Designing a minibinder against an Actinomycetota protein

The target was a pyridoxamine 5'-phosphate oxidase N-terminal domain-containing protein from Actinomycetota, possibly just one domain of it, and the starting design was a helical minibinder of 73 residues. All structures and binding effects were computed, not measured.

Target sequence: MPDTEPTVHLDPRFSSPDATPPTWSAVRDALDAAALFWLSTVRRDGRPHVVPLPAVLHDGALHFCTGEQEQKAVNLAADPRCALSHGNGRDDEGLDVVVEGTAVAVTDRARLETLAQLWKTKLDWDFEATDRGFREVHGSGEAVVFALTPVKVLAFAKGESYSQTAYRF

Starting design: SLAERAAVLMERLKQNAEKSGNPEFIEVAGEIDALPPDVKNAFFDRYGDNIDKHTAEIARKVLKQFGFMLLSQ

Co-folded model of the target and the binder:
Amino acid sequence: MPDTEPTVHLDPRFSSPDATPPTWSAVRDALDAAALFWLSTVRRDGRPHVVPLPAVLHDGALHFCTGEQEQKAVNLAADPRCALSHGNGRDDEGLDVVVEGTAVAVTDRARLETLAQLWKTKLDWDFEATDRGFREVHGSGEAVVFALTPVKVLAFAKGESYSQTAYRF
Amino acid sequence: SLAERAAVLMERLKQNAEKSGNPEFIEVAGEIDALPPDVKNAFFDRYGDNIDKHTAEIARKVLKQFGFMLLSQ
């Protein structure tokens, strides 16, 4: 499938003079390379819930998995709005990325089979696809798989030249 | 009980690691043994049926995965 091209807005208030926005392909490459993300969800009372987990970019969406009883799954069942962010923890180099959207459960068996292979190749995690998500190969755990299709992405380039860019879909 | 099952499986895992002669397997078995009791019970409840298939690599992998699941609750 061809990727959707976003509209791109560099914020001149928070960017070096003559800075140019990272290409969308450069942002996708950063997301594809990142192993660890922070998932932000909201509790029923509005308090944020922020936890680390792996994610996999596939077909224009970031995917993650979780047990159905975990707090992030409970939060997403009530309010699917969330963000996945990645950064290197430095203030002097790199590209930090925030992906905002809504999480949708993946139930298509063929898509789950592809995603399980990507979990193996990217992360060395051993999952089998089921009709409802993933099952651990080496244990009894089961997980629901979510797809986060970007609505808005923020990219923060750091270093001698700085930029802040919004990508809208 | 979960605690009795965990104790049996923990001893079996330690024996498997010692028989292997692999220092990485012995190390990760020790890390699992050092888990708090309730966490250790949950670990073996989840992975115990496959304990004899563990290698150093599999044990390290499932301990890492189990840790992320606990942290990301």

The binder rested on the target mainly through its third and fourth helices. Its Arg46, Tyr47, Asn50, Ile58 and Val62 gathered around the target's stretch from Glu136 to Ser140. Along the fourth helix, Lys61 paired with the target's Asp124 and Asp126, while Gln65 and Phe68 lay against the target's Trp125 and Leu36, respectively. At the tail, Ser72 and Gln73 reached the target's Glu70 to Lys72 segment.

A script chose the swaps in the binder, building each variant on the best design so far, called the parent sequence.

1. Asp45→Glu left predicted binding essentially unchanged. Both acids only grazed the target's Ser140 from the third helix, so the extra length apparently offered little. The swap was not kept.

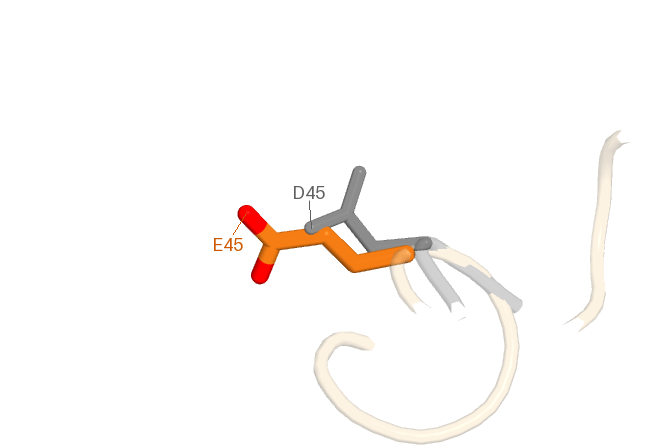
Asp45→Glu, with the old side chain gray and the new one orange; target residues, blue in other close-ups, are too distant to be drawn. Only one of the repeated predictions is pictured each time, with dashes for its possible hydrogen bonds; the text goes by what most predictions agree on, which may be fewer bonds.

2. Lys19→Arg, His54→Leu and Ala59→Leu together improved predicted binding, and this variant became the parent sequence. Leu54, in a loop, brushed the target's His138, where histidine had made no lasting contact. Positions 19 and 59 stayed off the interface. Elsewhere, Gln65 gained a hydrogen bond to the target's Glu136 and Phe68 met the target's Pro52, though other contacts disappeared. No single swap could be credited.

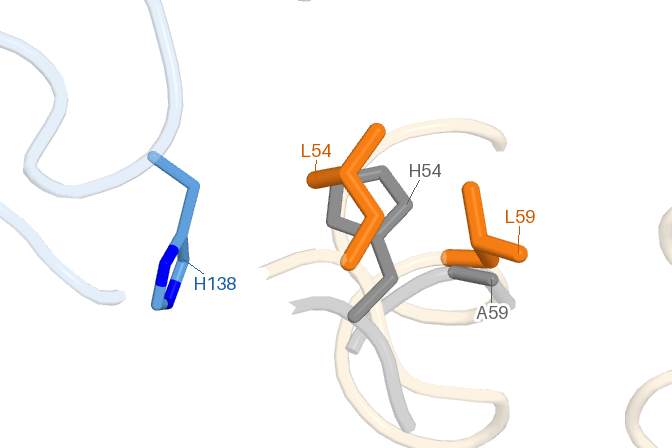
His54→Leu and Ala59→Leu, with the target's His138.

3. With Arg46→Thr, the design was predicted to bind more weakly. Threonine preserved the backbone hydrogen bonds to the target's Ser140, but the salt bridge to its Glu136 vanished and the binder shifted. Arginine's reach and positive charge probably mattered here.

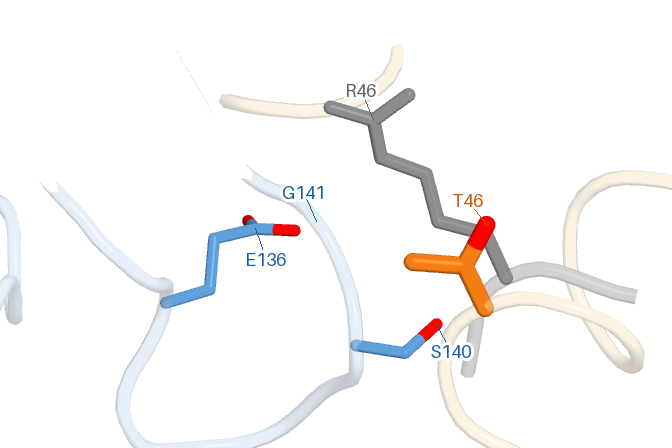
Arg46→Thr, with the target's Glu136, Ser140 and Gly141.

4. Lys61→His was predicted to be severely damaging. Histidine still touched and hydrogen-bonded to the target's Asp124, but lysine's salt bridges to that residue and neighbouring Asp126 were gone. A shorter, mostly neutral side chain seemed a poor match for this acidic loop.

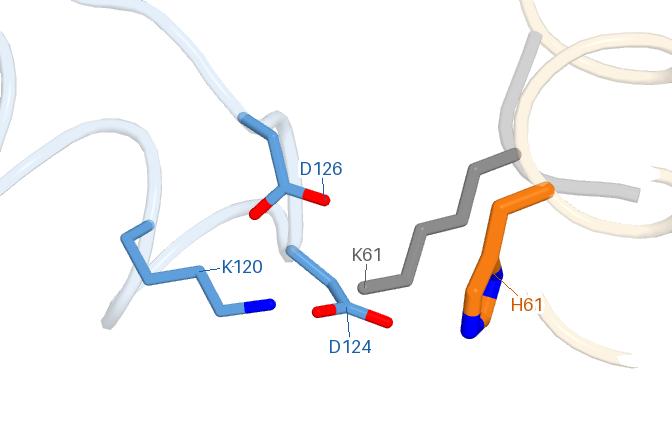
Lys61→His, with the target's Lys120, Asp124 and Asp126.

5. Arg60→Lys was predicted to be advantageous and joined the parent sequence. Neither side chain made lasting contact with the target, so the effect was presumably indirect. Gln65 moved its hydrogen bond from the target's Glu136 to the target's Asp124 backbone, Met69 settled against the target's Trp125, and Asn50 regained its packing against the target's His138.

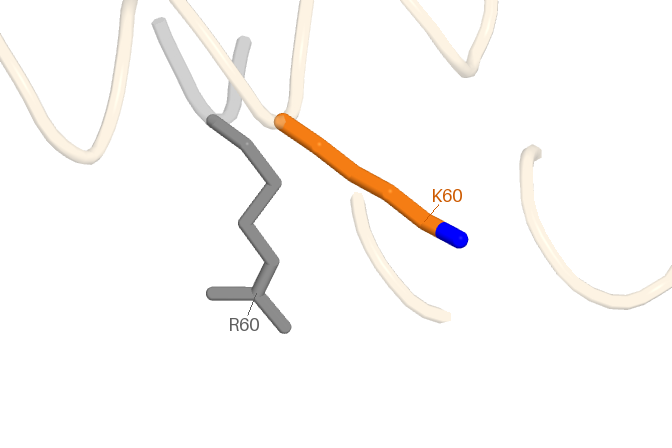
Arg60→Lys, with no target residue near enough to draw.

6. Arg46→Met, Leu54→Lys and Ser72→Ala sharply reduced predicted binding, and the binder could not be placed reliably. Methionine lacked the charge for arginine's salt bridge to the target's Glu136, a plausible cost, though the other swaps may have contributed.

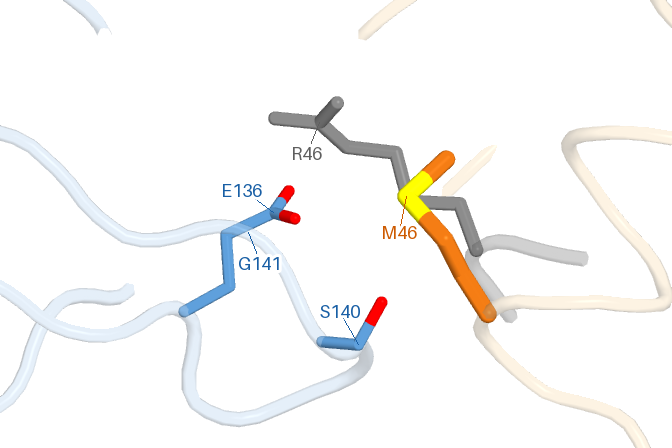
Arg46→Met, with the variant laid onto the parent's pose near the target's Glu136 and Ser140.

7. The variant with Lys61→His, Gln65→Leu and Gln73→Asn was predicted to bind far worse. No trustworthy binding arrangement emerged. Histidine at 61 had already been costly alone, and leucine removed Gln65's polar amide, but their shares of the loss were unclear.

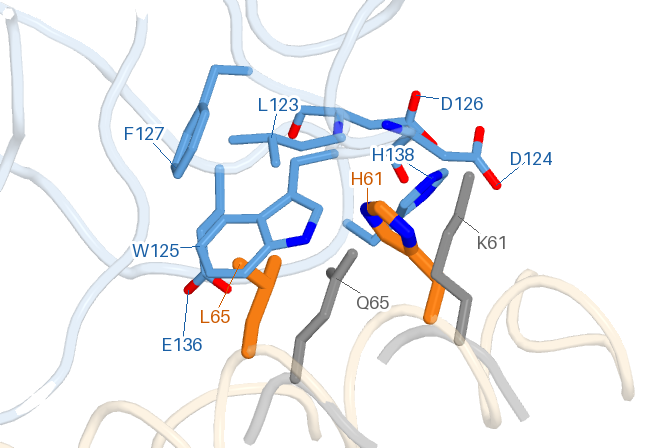
Lys61→His and Gln65→Leu, with target residues including Asp124, Trp125 and Asp126.

8. After Ile58→His, Lys61→Asp and Gln65→Met, predicted binding was greatly reduced. Asp61 put a negative charge beside the target's Asp124 and Asp126, probably turning attraction into repulsion. Met65 stayed against the target's Trp125 but lost glutamine's hydrogen bond, while His58 leaned on the target's His138 as isoleucine had.

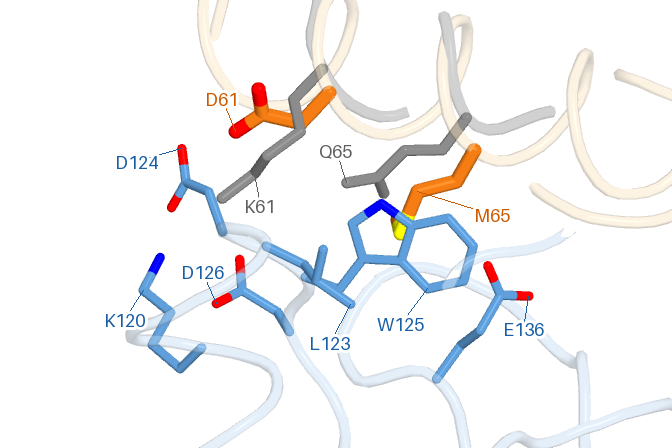
Lys61→Asp and Gln65→Met, with target residues including Asp124, Trp125 and Asp126.

9. Gln73→Ile gave a variant predicted to bind much more weakly. The terminal glutamine had rested against the target's Glu70, whereas isoleucine only skimmed the target's Gln71. Asn50, Gln65 and Ser72 also lost contacts. A branched hydrocarbon may have suited this polar patch poorly.

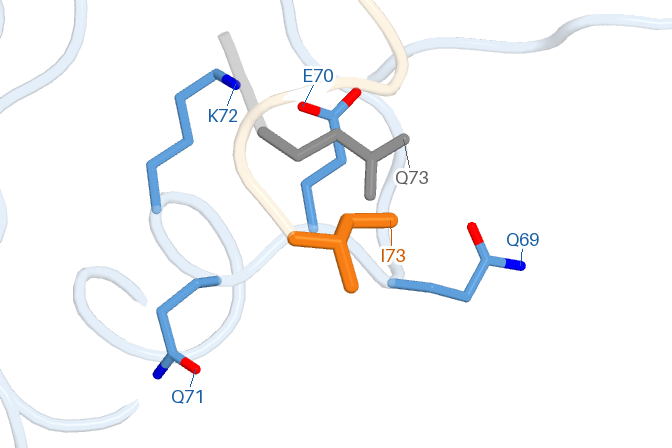
Gln73→Ile, with the target's Gln69, Glu70, Gln71 and Lys72.

10. Asp45→Ser, Lys61→Phe and Ser72→Thr were predicted to be highly damaging together. The binder's placement was too uncertain to read contacts from, although losing lysine's charge beside the target's aspartates was a likely contributor.

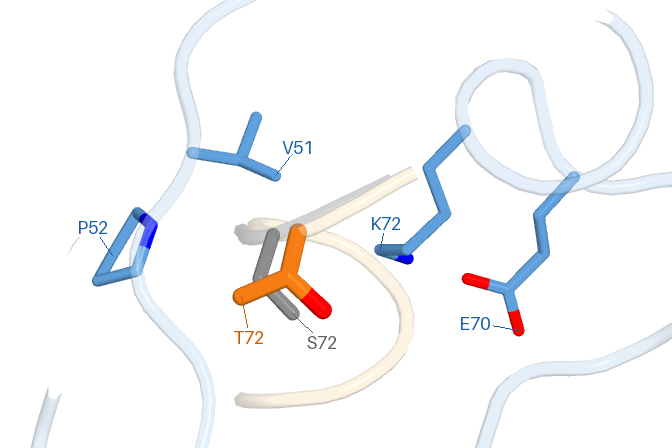
Ser72→Thr, with the target's Val51, Pro52, Glu70 and Lys72.

11. With Asn50→His, Phe68→Tyr and Gln73→Ser, the design was predicted to bind much worse. His50 lay against the target's His138 without asparagine's hydrogen bond to its backbone. Phe68 had covered the target's nonpolar Leu36, Pro52, Leu53 and Pro54; the more polar tyrosine left Pro52 and Leu53 and reached the target's Trp125. Ser73 lost touch with the target's Glu70. Any of these could have mattered.

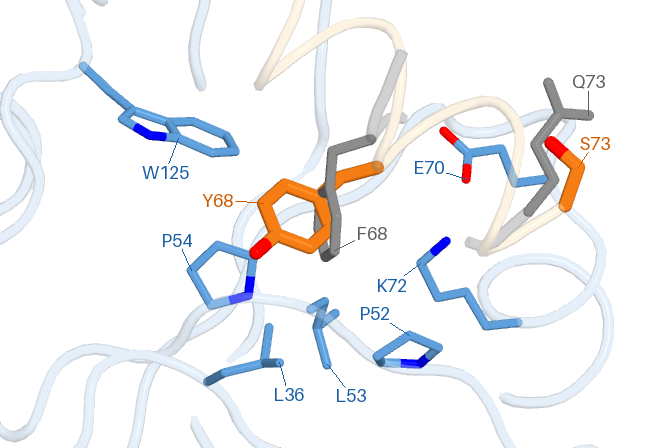
Phe68→Tyr and Gln73→Ser, with target residues including Leu36, Pro54, Glu70 and Trp125.

12. Asn50→Ser, Met69→Leu and Gln73→Asp cut predicted binding steeply. The shorter Ser50 lost the hydrogen bond to the target's His138 backbone. Leu69 sat against the target's charged Glu136 instead of its aromatic Trp125, seemingly a poorer partner, and Asp73 gave up the contact with the target's Glu70.

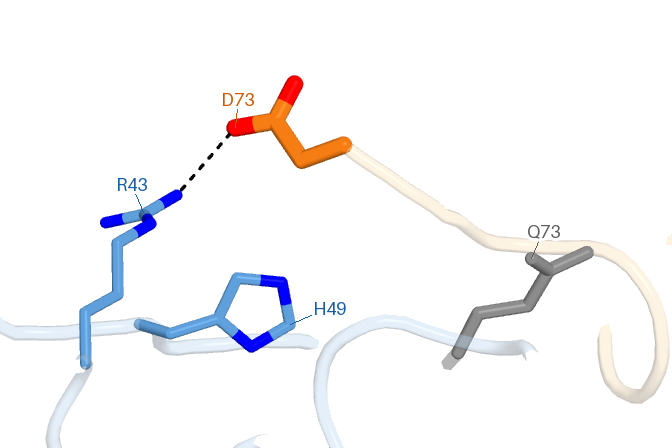
Gln73→Asp, with the old binder laid onto the new pose near the target's Arg43 and His49.

13. Tyr47→Gln, Leu54→Phe and Gln65→Ile were predicted to weaken binding greatly. Gln47 bonded to the target's Ser140 backbone but lost tyrosine's hydrogen bond to the target's Glu136 and its contact with the target's His138. The binder shifted, and Arg46's salt bridge broke. Phe54 remained peripheral, while Ile65 traded a hydrogen bond for wider packing. The tyrosine ring may have helped hold the third helix in place.

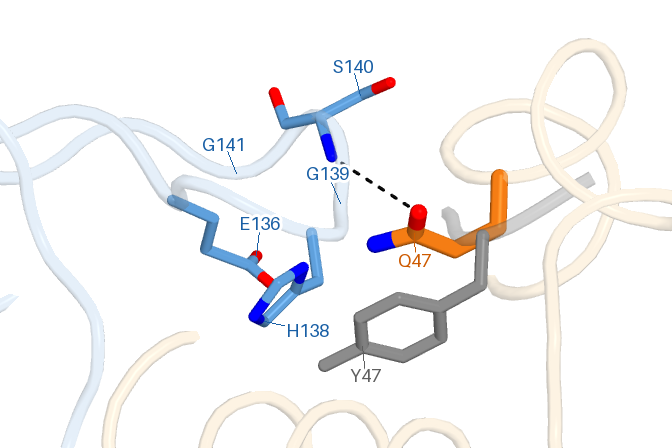
Tyr47→Gln, with target residues including Glu136, His138 and Ser140.

14. The combination of Asn50→Tyr, Phe68→Leu and Gln73→Asn was predicted to bind far more weakly. Tyr50 hydrogen-bonded to the target's Arg135 in place of its His138 backbone. The smaller Leu68 touched the target's Pro54 and Trp125 but left the rest of the nonpolar patch, a likely cost. Asn73 kept the contact with the target's Glu70.

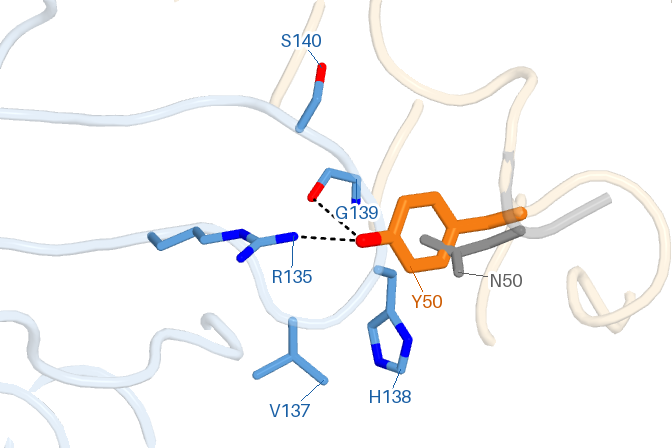
Asn50→Tyr, with target residues including Arg135, His138 and Gly139.

15. For Lys61→His, Phe68→Val and Ser72→Phe, predicted binding was heavily reduced. His61 offered hydrogen bonds where lysine had made salt bridges, and little Val68 only grazed the target's Trp125. Phe72 reached the target's Leu36 as well as its Pro52, apparently too little to compensate.

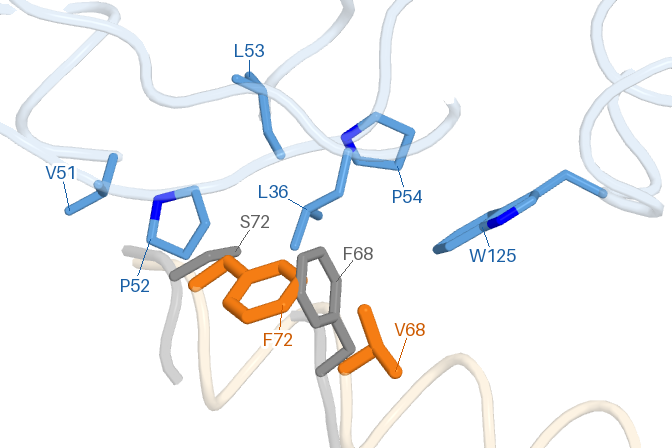
Ser72→Phe and Phe68→Val, with target residues including Leu36, Pro52 and Trp125.

16. Val8→Ala, Phe25→Leu and Glu57→Asp gave a variant predicted to bind more tightly, which became the parent sequence. None of these positions made lasting target contact before or after. Leu54 now nestled against the target's His138, and Lys61 added a hydrogen bond to the target's Asp124 backbone. The contacts did not reveal how the swaps brought this about.

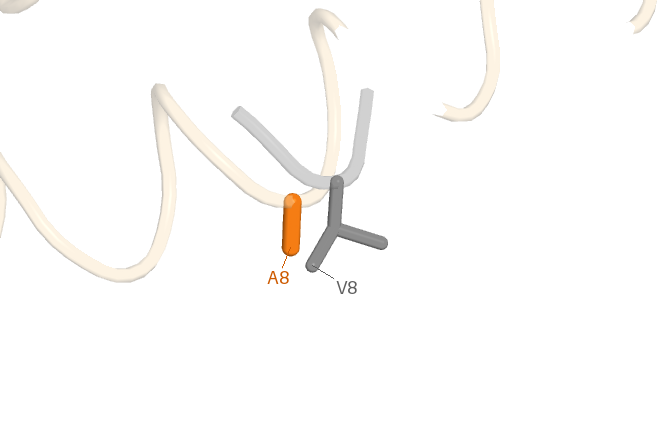
Val8→Ala, with no target residue near enough to draw.

17. Tyr47→Thr, Ile58→Gln and Ser72→Gln were predicted to be very damaging. Thr47 lost the hydrogen bond to the target's Glu136, and both it and Gln58 scarcely reached the target's His138. Gln72 added contact with the target's Leu53, but the losses at positions 47 and 58 probably outweighed it.

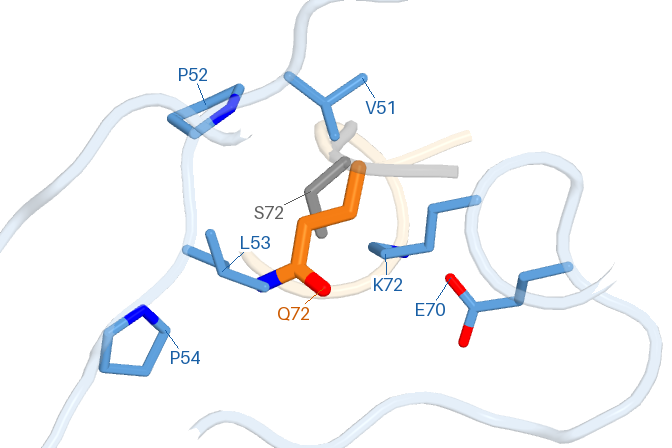
Ser72→Gln, with target residues including Pro52, Leu53 and Lys72.

The best design was variant 16, predicted to bind far better than the start, with a confidently modelled interface. It carried Val8→Ala, Lys19→Arg, Phe25→Leu, His54→Leu, Glu57→Asp, Ala59→Leu and Arg60→Lys.

Final design: SLAERAAALMERLKQNAERSGNPELIEVAGEIDALPPDVKNAFFDRYGDNIDKLTADILKKVLKQFGFMLLSQ

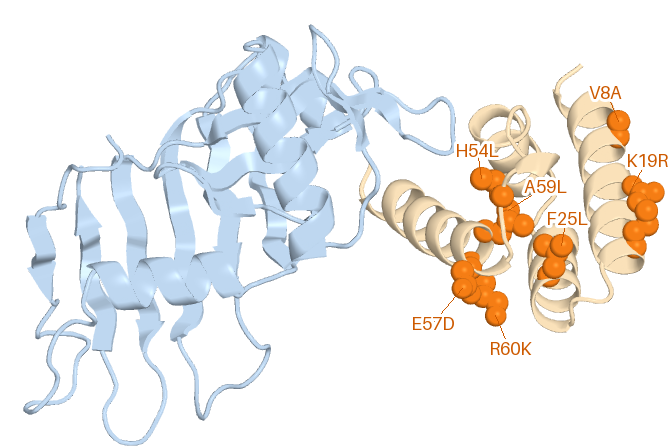
The final complex, with the target pale blue, the binder pale orange and side chains that differ from the start as orange spheres.

The predictions favored keeping the original contact residues and adjusting their surroundings: of the retained swaps, only Leu54 lay against the target. Single swaps supported long, positive side chains at binder positions 46 and 61, facing the target's Glu136 and its Asp124 and Asp126, and glutamine over isoleucine at 73.

Combined swaps suggested, less firmly, that the binder should offer Tyr47 to the target's Glu136, and Asn50's hydrogen bond plus nonpolar Leu54 and Ile58 to its His138. They also favored Gln65 and Met69 beside the target's Trp125, and Phe68 across its leucine and proline patch. The changes to avoid, by these predictions, were removing the positive charges, placing an acid against the acidic loop, and shrinking the aromatic side chains at 47 and 68.